Designing a nanobody against bacterial hemerythrin

The target was a bacterial hemerythrin, possibly a single domain of it: MAEADIAVLDVRSMPPAVRHGNIFARFESLQSGEHFVLVNDHDPKPLYYQFAAEQAGRFSWTYLEEGPEVWRVRIGRSA

The starting nanobody, numbered sequentially and not by an antibody scheme, was: QVQLQESGGGLVQPGGSLRLSCAASGTTFKLNTMGWYRQAPGKERELVASIFVYGDTKYAESVEGRFTISRDNVKNTLYLQMNSLKPEDTAMYYCRDLSRGSWGQGTQVTVSS

In silico complex, binder last:
């Protein structure tokens, strides 16, 4: 159960100002080949661009649910 | 601005224990992911343990079962209990606020007979 519990990061209850920092913190804690699912209340497209700029070649990004109310993205560490 | 100050390092024999502390200044401590990193001479800085906003933790395989990360959100203090210490645990240990990217100055842990 413990590994499944850390696979989802739901940021909808977090103040917006701390969401990106905690999402990147979760990503930094991954080993190569690990993933988590981000749950957000809007399209996290700005976050994608930040990953593309800062983590190129080291991340994967797969939309699992695309709104309008709930957005789920599987974010993985590939290297 | 978050400022981080580590303490509790020192010289210890193999098999011994140490408890590291990191005093954080900032009103958002409980909202941030915190962690411990270490850097041995000639090696890259590596993540040892992290504690996430909702209280879940993650450890490097090399320390799992021996190290325990914890936090006190009232005192704004992060802890690392290190048990069954080995010579390969010798390193400078750094407190980090992973959510903000801030680093402490480090505290030296030396495991030697």

Nothing was measured in the laboratory; all structures and effects on binding were predicted by a model.

The first variant carried S50E, in CDR2 of the binder. Its predicted effect on affinity was strongly detrimental. S50 had only grazed target S29, and with glutamate there the model could not place the binder reliably. A longer, negative side chain may have been hard to accommodate so near target S29 and the acidic E28. The starting design remained the running best.

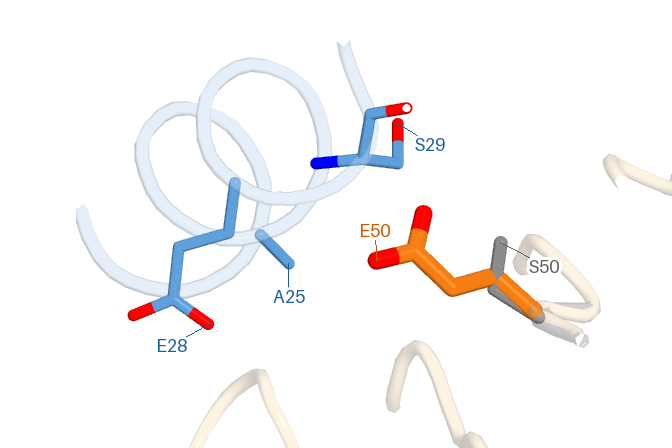
S50E laid onto the earlier design's pose, with the old side chain in gray, the new one in orange and target A25, E28 and S29 in blue. Here and below, any dashes link polar atoms that lie close in one sampled model; the text counts only contacts that most of the models share.

Taken alone, K58L in CDR2 was predicted to make the binder hold the target far less tightly than the running best. K58 had rested against target S29 and formed a salt bridge with target E34, whereas the leucine variant had no dependable binding arrangement. Leucine offers hydrocarbon surface but no positive charge, so loss of the salt bridge was a likely cause.

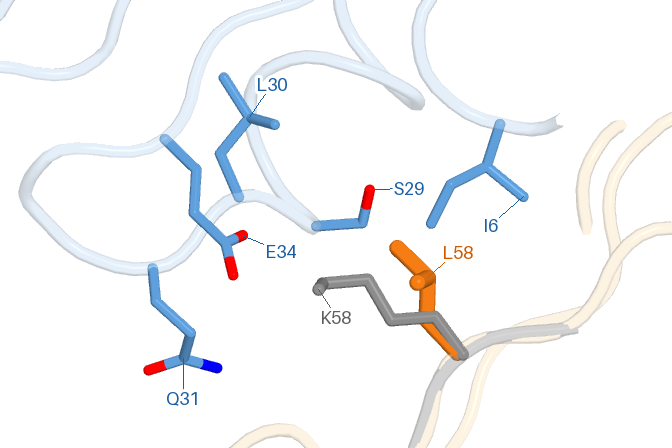
K58L superposed on the earlier design's pose, near target S29, L30, Q31 and E34.

In the Y54R variant, also altered in CDR2, modelled recognition of the target was much poorer than in the running best. Y54 had hydrogen-bonded to target S13 and the backbone of target D10 while lying against target M14. With arginine, no convincing complex emerged. Arginine can donate hydrogen bonds, but its flexible chain probably could not substitute for a rigid ring with a hydroxyl at its tip.

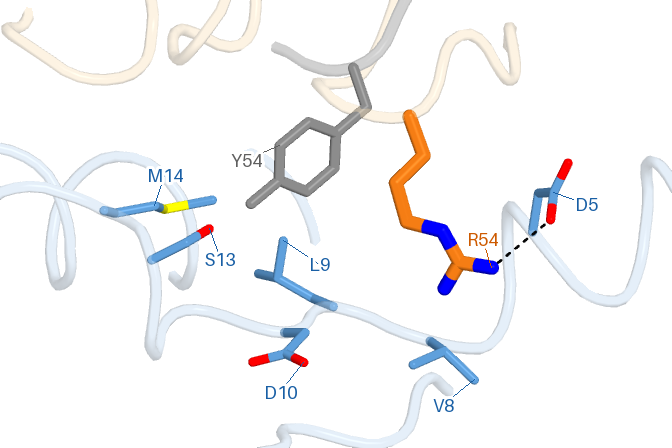
Y54R with the target segment that includes D10, S13 and M14.

The binder bearing F52I, in CDR2, underperformed the running best by a wide margin in the predictions. The F52 ring had lain against target R26 and S29, and without it the binder's placement became uncertain. Isoleucine is also hydrophobic, but smaller and branched near the backbone, which suggested that shape mattered here as well as nonpolar character.

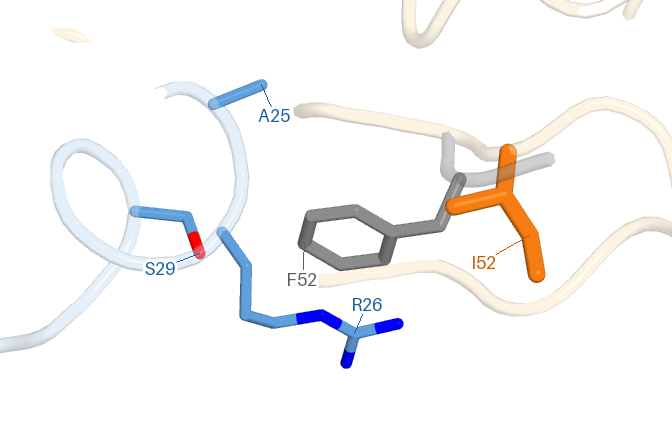
F52I overlaid on the earlier design's pose, beside target A25, R26 and S29.

The next replacement was S50P, in CDR2, and its expected effect on affinity was beneficial. Like serine, proline made only glancing contact with target S29. The difference appeared at binder K58, which exchanged its packing against S29 for a hydrogen bond to that residue's backbone. Proline restricts the backbone and may have helped indirectly by adjusting how CDR2 was presented. S50P was carried forward in the new running best.

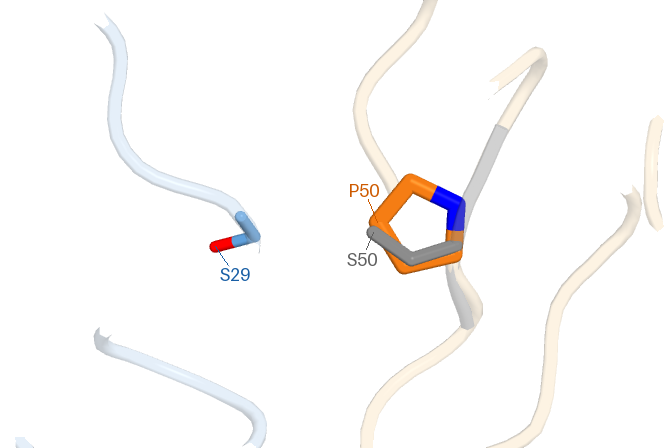
S50P next to target S29.

Added to that design, K58H in CDR2 was predicted to give much weaker binding than the running best. Histidine leaned on target S29 but reproduced neither lysine's hydrogen bond to the S29 backbone nor its salt bridge with target E34. Histidine is shorter and mostly uncharged at neutral pH, so this result, like that for leucine, pointed to a need for reach and positive charge.

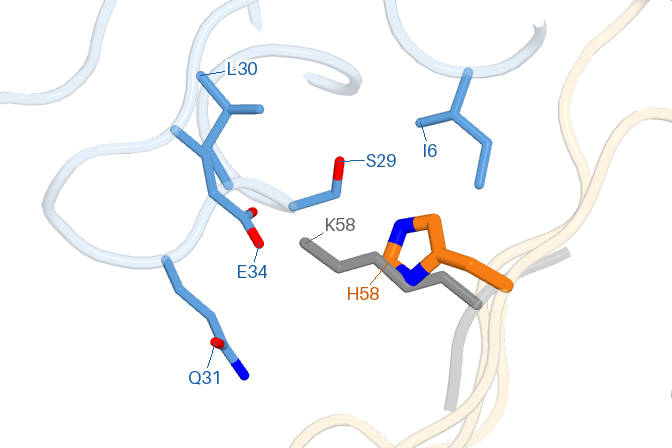
K58H with target I6, S29, L30, Q31 and E34.

In the K58N variant, predicted recognition of the target was poorer than in the running best. Asparagine only brushed target S29, giving up the backbone hydrogen bond and the salt bridge to target E34, although binder P50 settled more closely against S29. A neutral polar group apparently could not stand in for lysine. The contacts did not establish why the penalty was milder than with leucine or histidine.

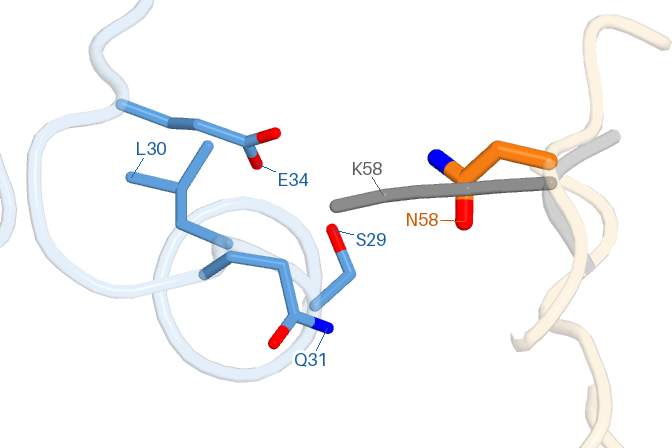
K58N beside target S29, L30, Q31 and E34.

The binder bearing L31Y, in CDR1, fell far short of the running best in the model. The backbone hydrogen bond from position 31 to target N22 survived, and tyrosine added contact with target P15, but binder S99 in CDR3 lost its packing against target G21. The larger ring may have disturbed the fit of the neighbouring loop, though these modest changes did not fully explain so large a drop.

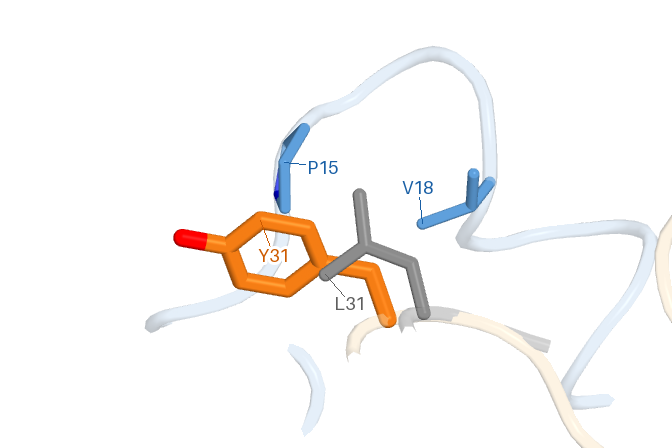
L31Y near target P15 and V18.

For S99E, in CDR3, the computed effect on affinity was severely detrimental. S99 had sat against target G21 and hydrogen-bonded to target N22, while the glutamate variant could not be positioned with any certainty. A glycine lets a partner come very close to a helix, and that close approach probably left little room for a long, charged side chain.

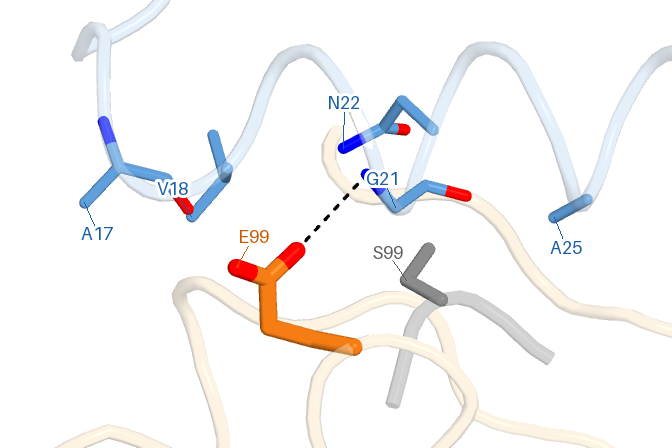
S99E with target V18, G21, N22 and A25.

On its own, T33D in CDR1 was expected to leave the binder far less tightly bound than the running best. T33 had hydrogen-bonded to target N22 through both backbone and side chain, and had contacted target A25. Aspartate yielded no trustworthy complex. It lacks threonine's hydroxyl and methyl group, and its charge would likely be costly to bury beside an alanine.

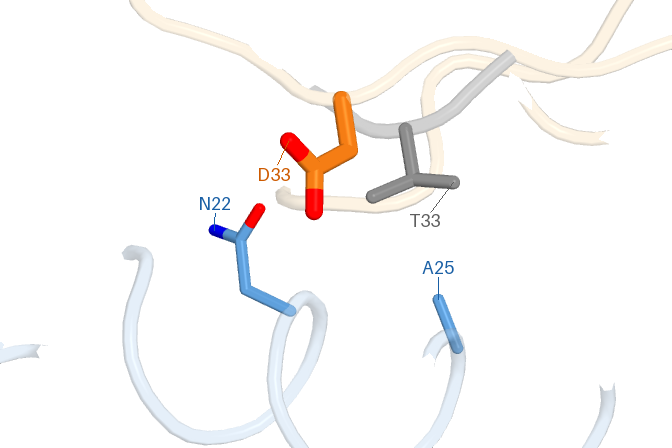
T33D beside target N22 and A25.

In the R96G variant, altered in CDR3, modelled recognition was poorer than in the running best. R96 had formed a salt bridge with target E28, whereas glycine made no lasting contact. Binder L98 also lost its hold on target A25. New contacts from binder L31 to target P15 and from binder K58 to target S29 apparently did not make up for these losses.

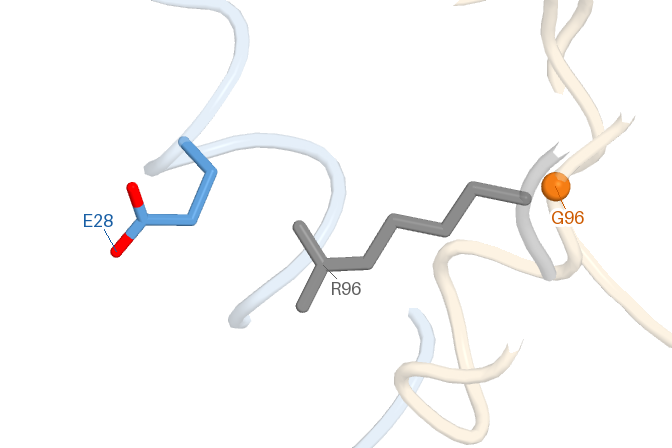
R96G and target E28.

The binder bearing S99T, in CDR3, was predicted to outperform the running best. Threonine kept serine's contact with target G21 and its hydrogen bond to target N22, and now also fitted against N22. Elsewhere, binder L31 gained contact with target P15. Unlike glutamate, threonine preserved a short side chain with a hydroxyl, and its extra methyl group plausibly filled a little spare space. S99T joined S50P in the running best.

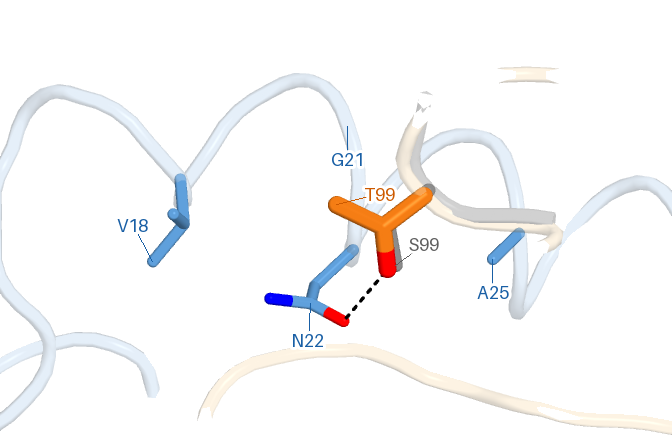
S99T near target V18, G21, N22 and A25.

The predicted effect of T33Y, in CDR1, on affinity was heavily detrimental. Where threonine had bonded to target N22 and nestled against target A25, tyrosine left the binder without a well-defined placement. Tyrosine retains a hydroxyl but carries it much farther out, on a bulky ring. Together with T33D, this suggested that the site needed a small, uncharged hydrogen-bonding residue.

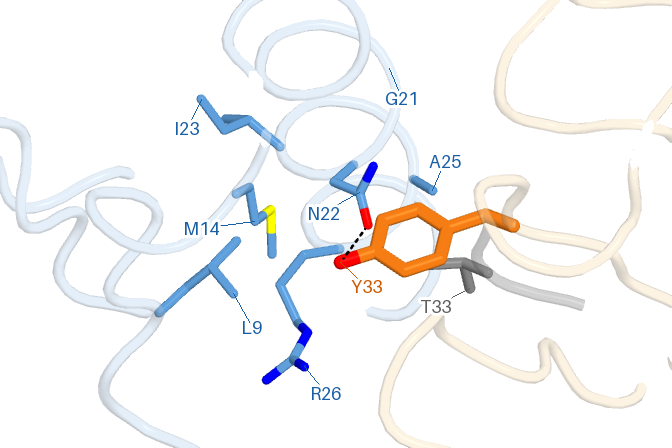
T33Y among target residues including M14, N22, A25 and R26.

Taken alone, Y54H in CDR2 was predicted to loosen binding relative to the running best. Histidine maintained none of tyrosine's interactions with target D10, S13 and M14, and binder L31 lost a contact with target V18. The smaller ring probably could not reach the groups that the tyrosine hydroxyl had engaged. As with arginine, the ability to form hydrogen bonds seemed insufficient without tyrosine's geometry.

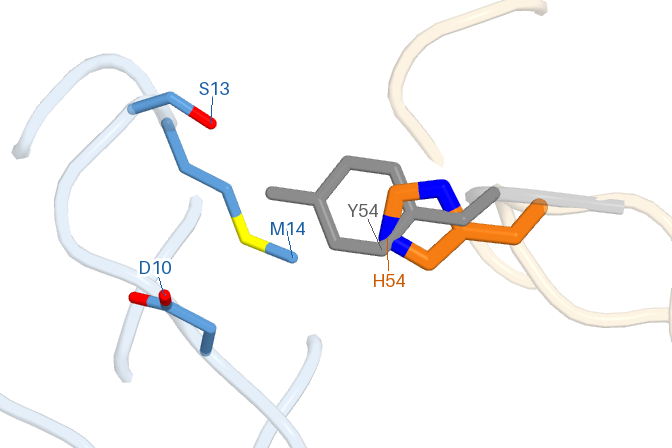
Y54H beside target D10, S13 and M14.

In the D56G variant, another CDR2 change, computed recognition of the target was far poorer than in the running best. The salt bridge from D56 to target R26 gave way to a faint contact between glycine and target I6, and binder L31 again parted from target V18. Losing the charge pair was the simplest explanation, although glycine may also have made the loop more flexible.

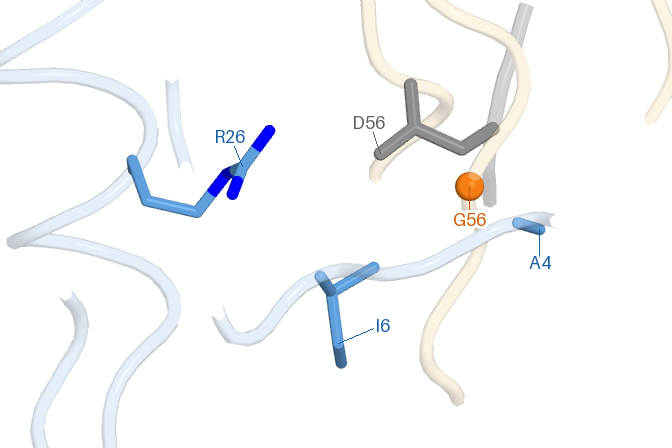
D56G with target A4, I6 and R26.

The binder bearing F52I in CDR2, this time alongside S50P and S99T, greatly underperformed the running best in the predictions. As before, removing the ring that covered target R26 and S29 left no reliable bound arrangement. The retained replacements did not appear to have eased the dependence on phenylalanine.

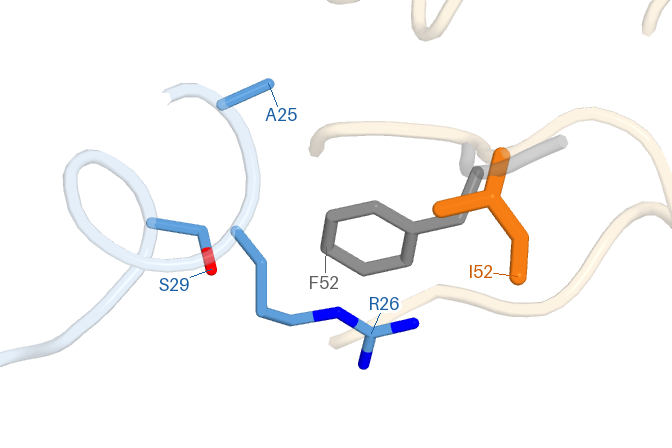
F52I laid onto the earlier design's pose, with target A25, R26 and S29.

For F52M, at the same position, the expected effect on affinity was strongly detrimental. Methionine is unbranched and can adapt to many hydrophobic sites, yet the model found no credible way to seat this variant either. Branching alone therefore seemed an unlikely explanation for the results here. More probably, the surface formed by target R26 and S29 called for a broad, flat ring.

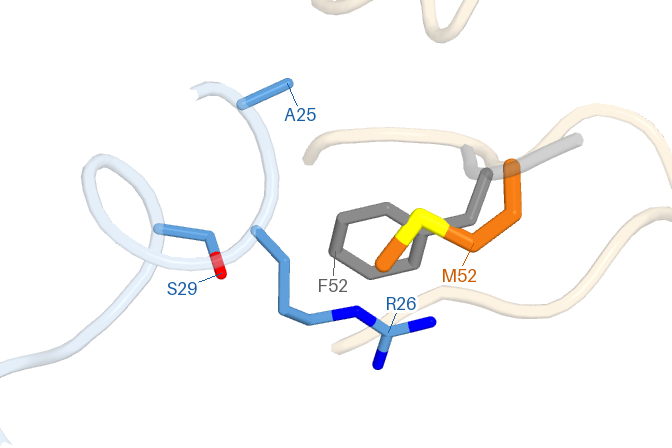
F52M superposed on the earlier design's pose, near target A25, R26 and S29.

By itself, V53W in CDR2 was predicted to make binding much less tight than in the running best. Valine had made a nonpolar contact with target M14, and with tryptophan the binder's position on the target was unresolved. A larger hydrophobic group helps only where there is room, and the indole may have crowded the region around target M14 and N22.

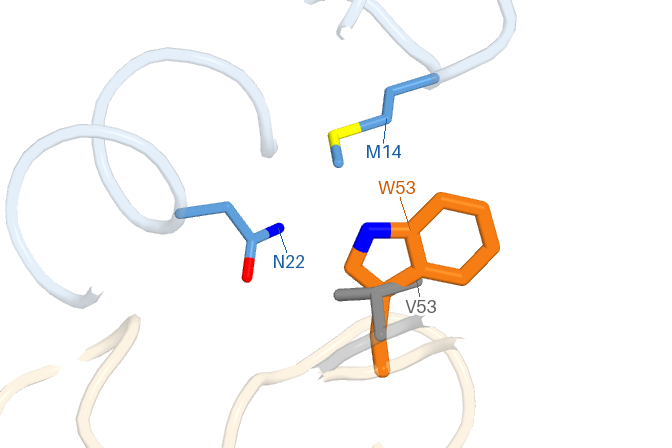
V53W overlaid on the earlier design's pose, beside target M14 and N22.

In the G101R variant, altered in CDR3, predicted recognition of the target was improved over the running best. G101 had made no persistent contact, whereas arginine reached target E54 and formed a salt bridge. Binder L98 also gained contact with target E28. The long, positive side chain probably helped by extending the interface to another acidic residue without sacrificing an existing interaction. G101R was kept.

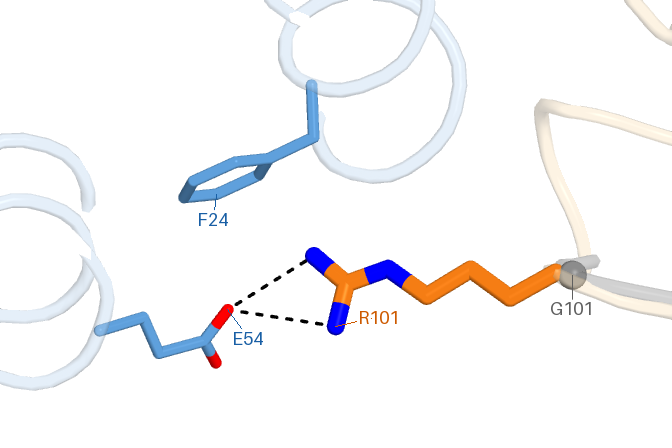
G101R with target F24 and E54.

The best design overall was S50P+S99T+G101R: QVQLQESGGGLVQPGGSLRLSCAASGTTFKLNTMGWYRQAPGKERELVAPIFVYGDTKYAESVEGRFTISRDNVKNTLYLQMNSLKPEDTAMYYCRDLTRRSWGQGTQVTVSS

It was predicted to bind far better than the starting nanobody, although confidence in its modelled interface was only moderate.

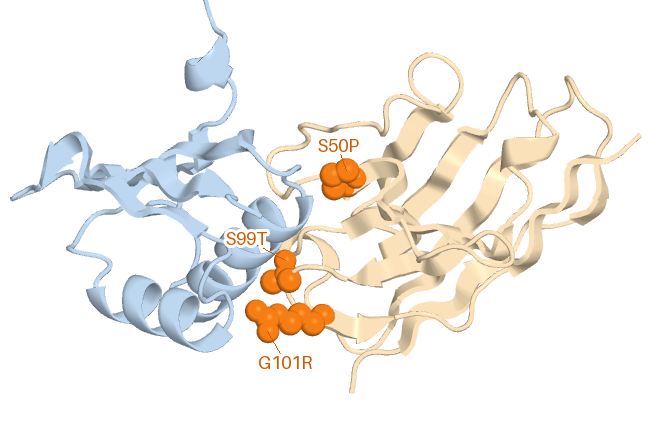
The whole final complex, with the target in pale blue, the binder in pale orange and the side chains of S50P+S99T+G101R as orange spheres.

The predictions favored a binder that fitted closely against the target's helical surface from G21 to S29. Around target N22, they preferred small hydroxyl-bearing side chains, with threonine at binder positions 33 and 99, supported by the backbone of binder L31. In CDR2 they favored phenylalanine at 52 against target R26 and S29, a compact valine at 53 against target M14, and tyrosine at 54 to reach target D10 and S13. Proline was preferred at binder position 50, perhaps for its effect on the backbone. Binder Y37, L47 and L98 also contacted the helix, but were never varied.

Around this core, the predictions favored complementary charges: binder D56 with target R26, binder K58 with target E34, binder R96 with target E28, and binder R101 with target E54. They disfavored removing established charge pairs, replacing the aromatic residues at binder positions 52 and 54, placing acidic side chains at 33, 50 or 99, and introducing large rings at 31, 33 or 53. The predicted gains came from a conservative enlargement that preserved a hydrogen bond and from changes at positions that had made little or no contact with the target.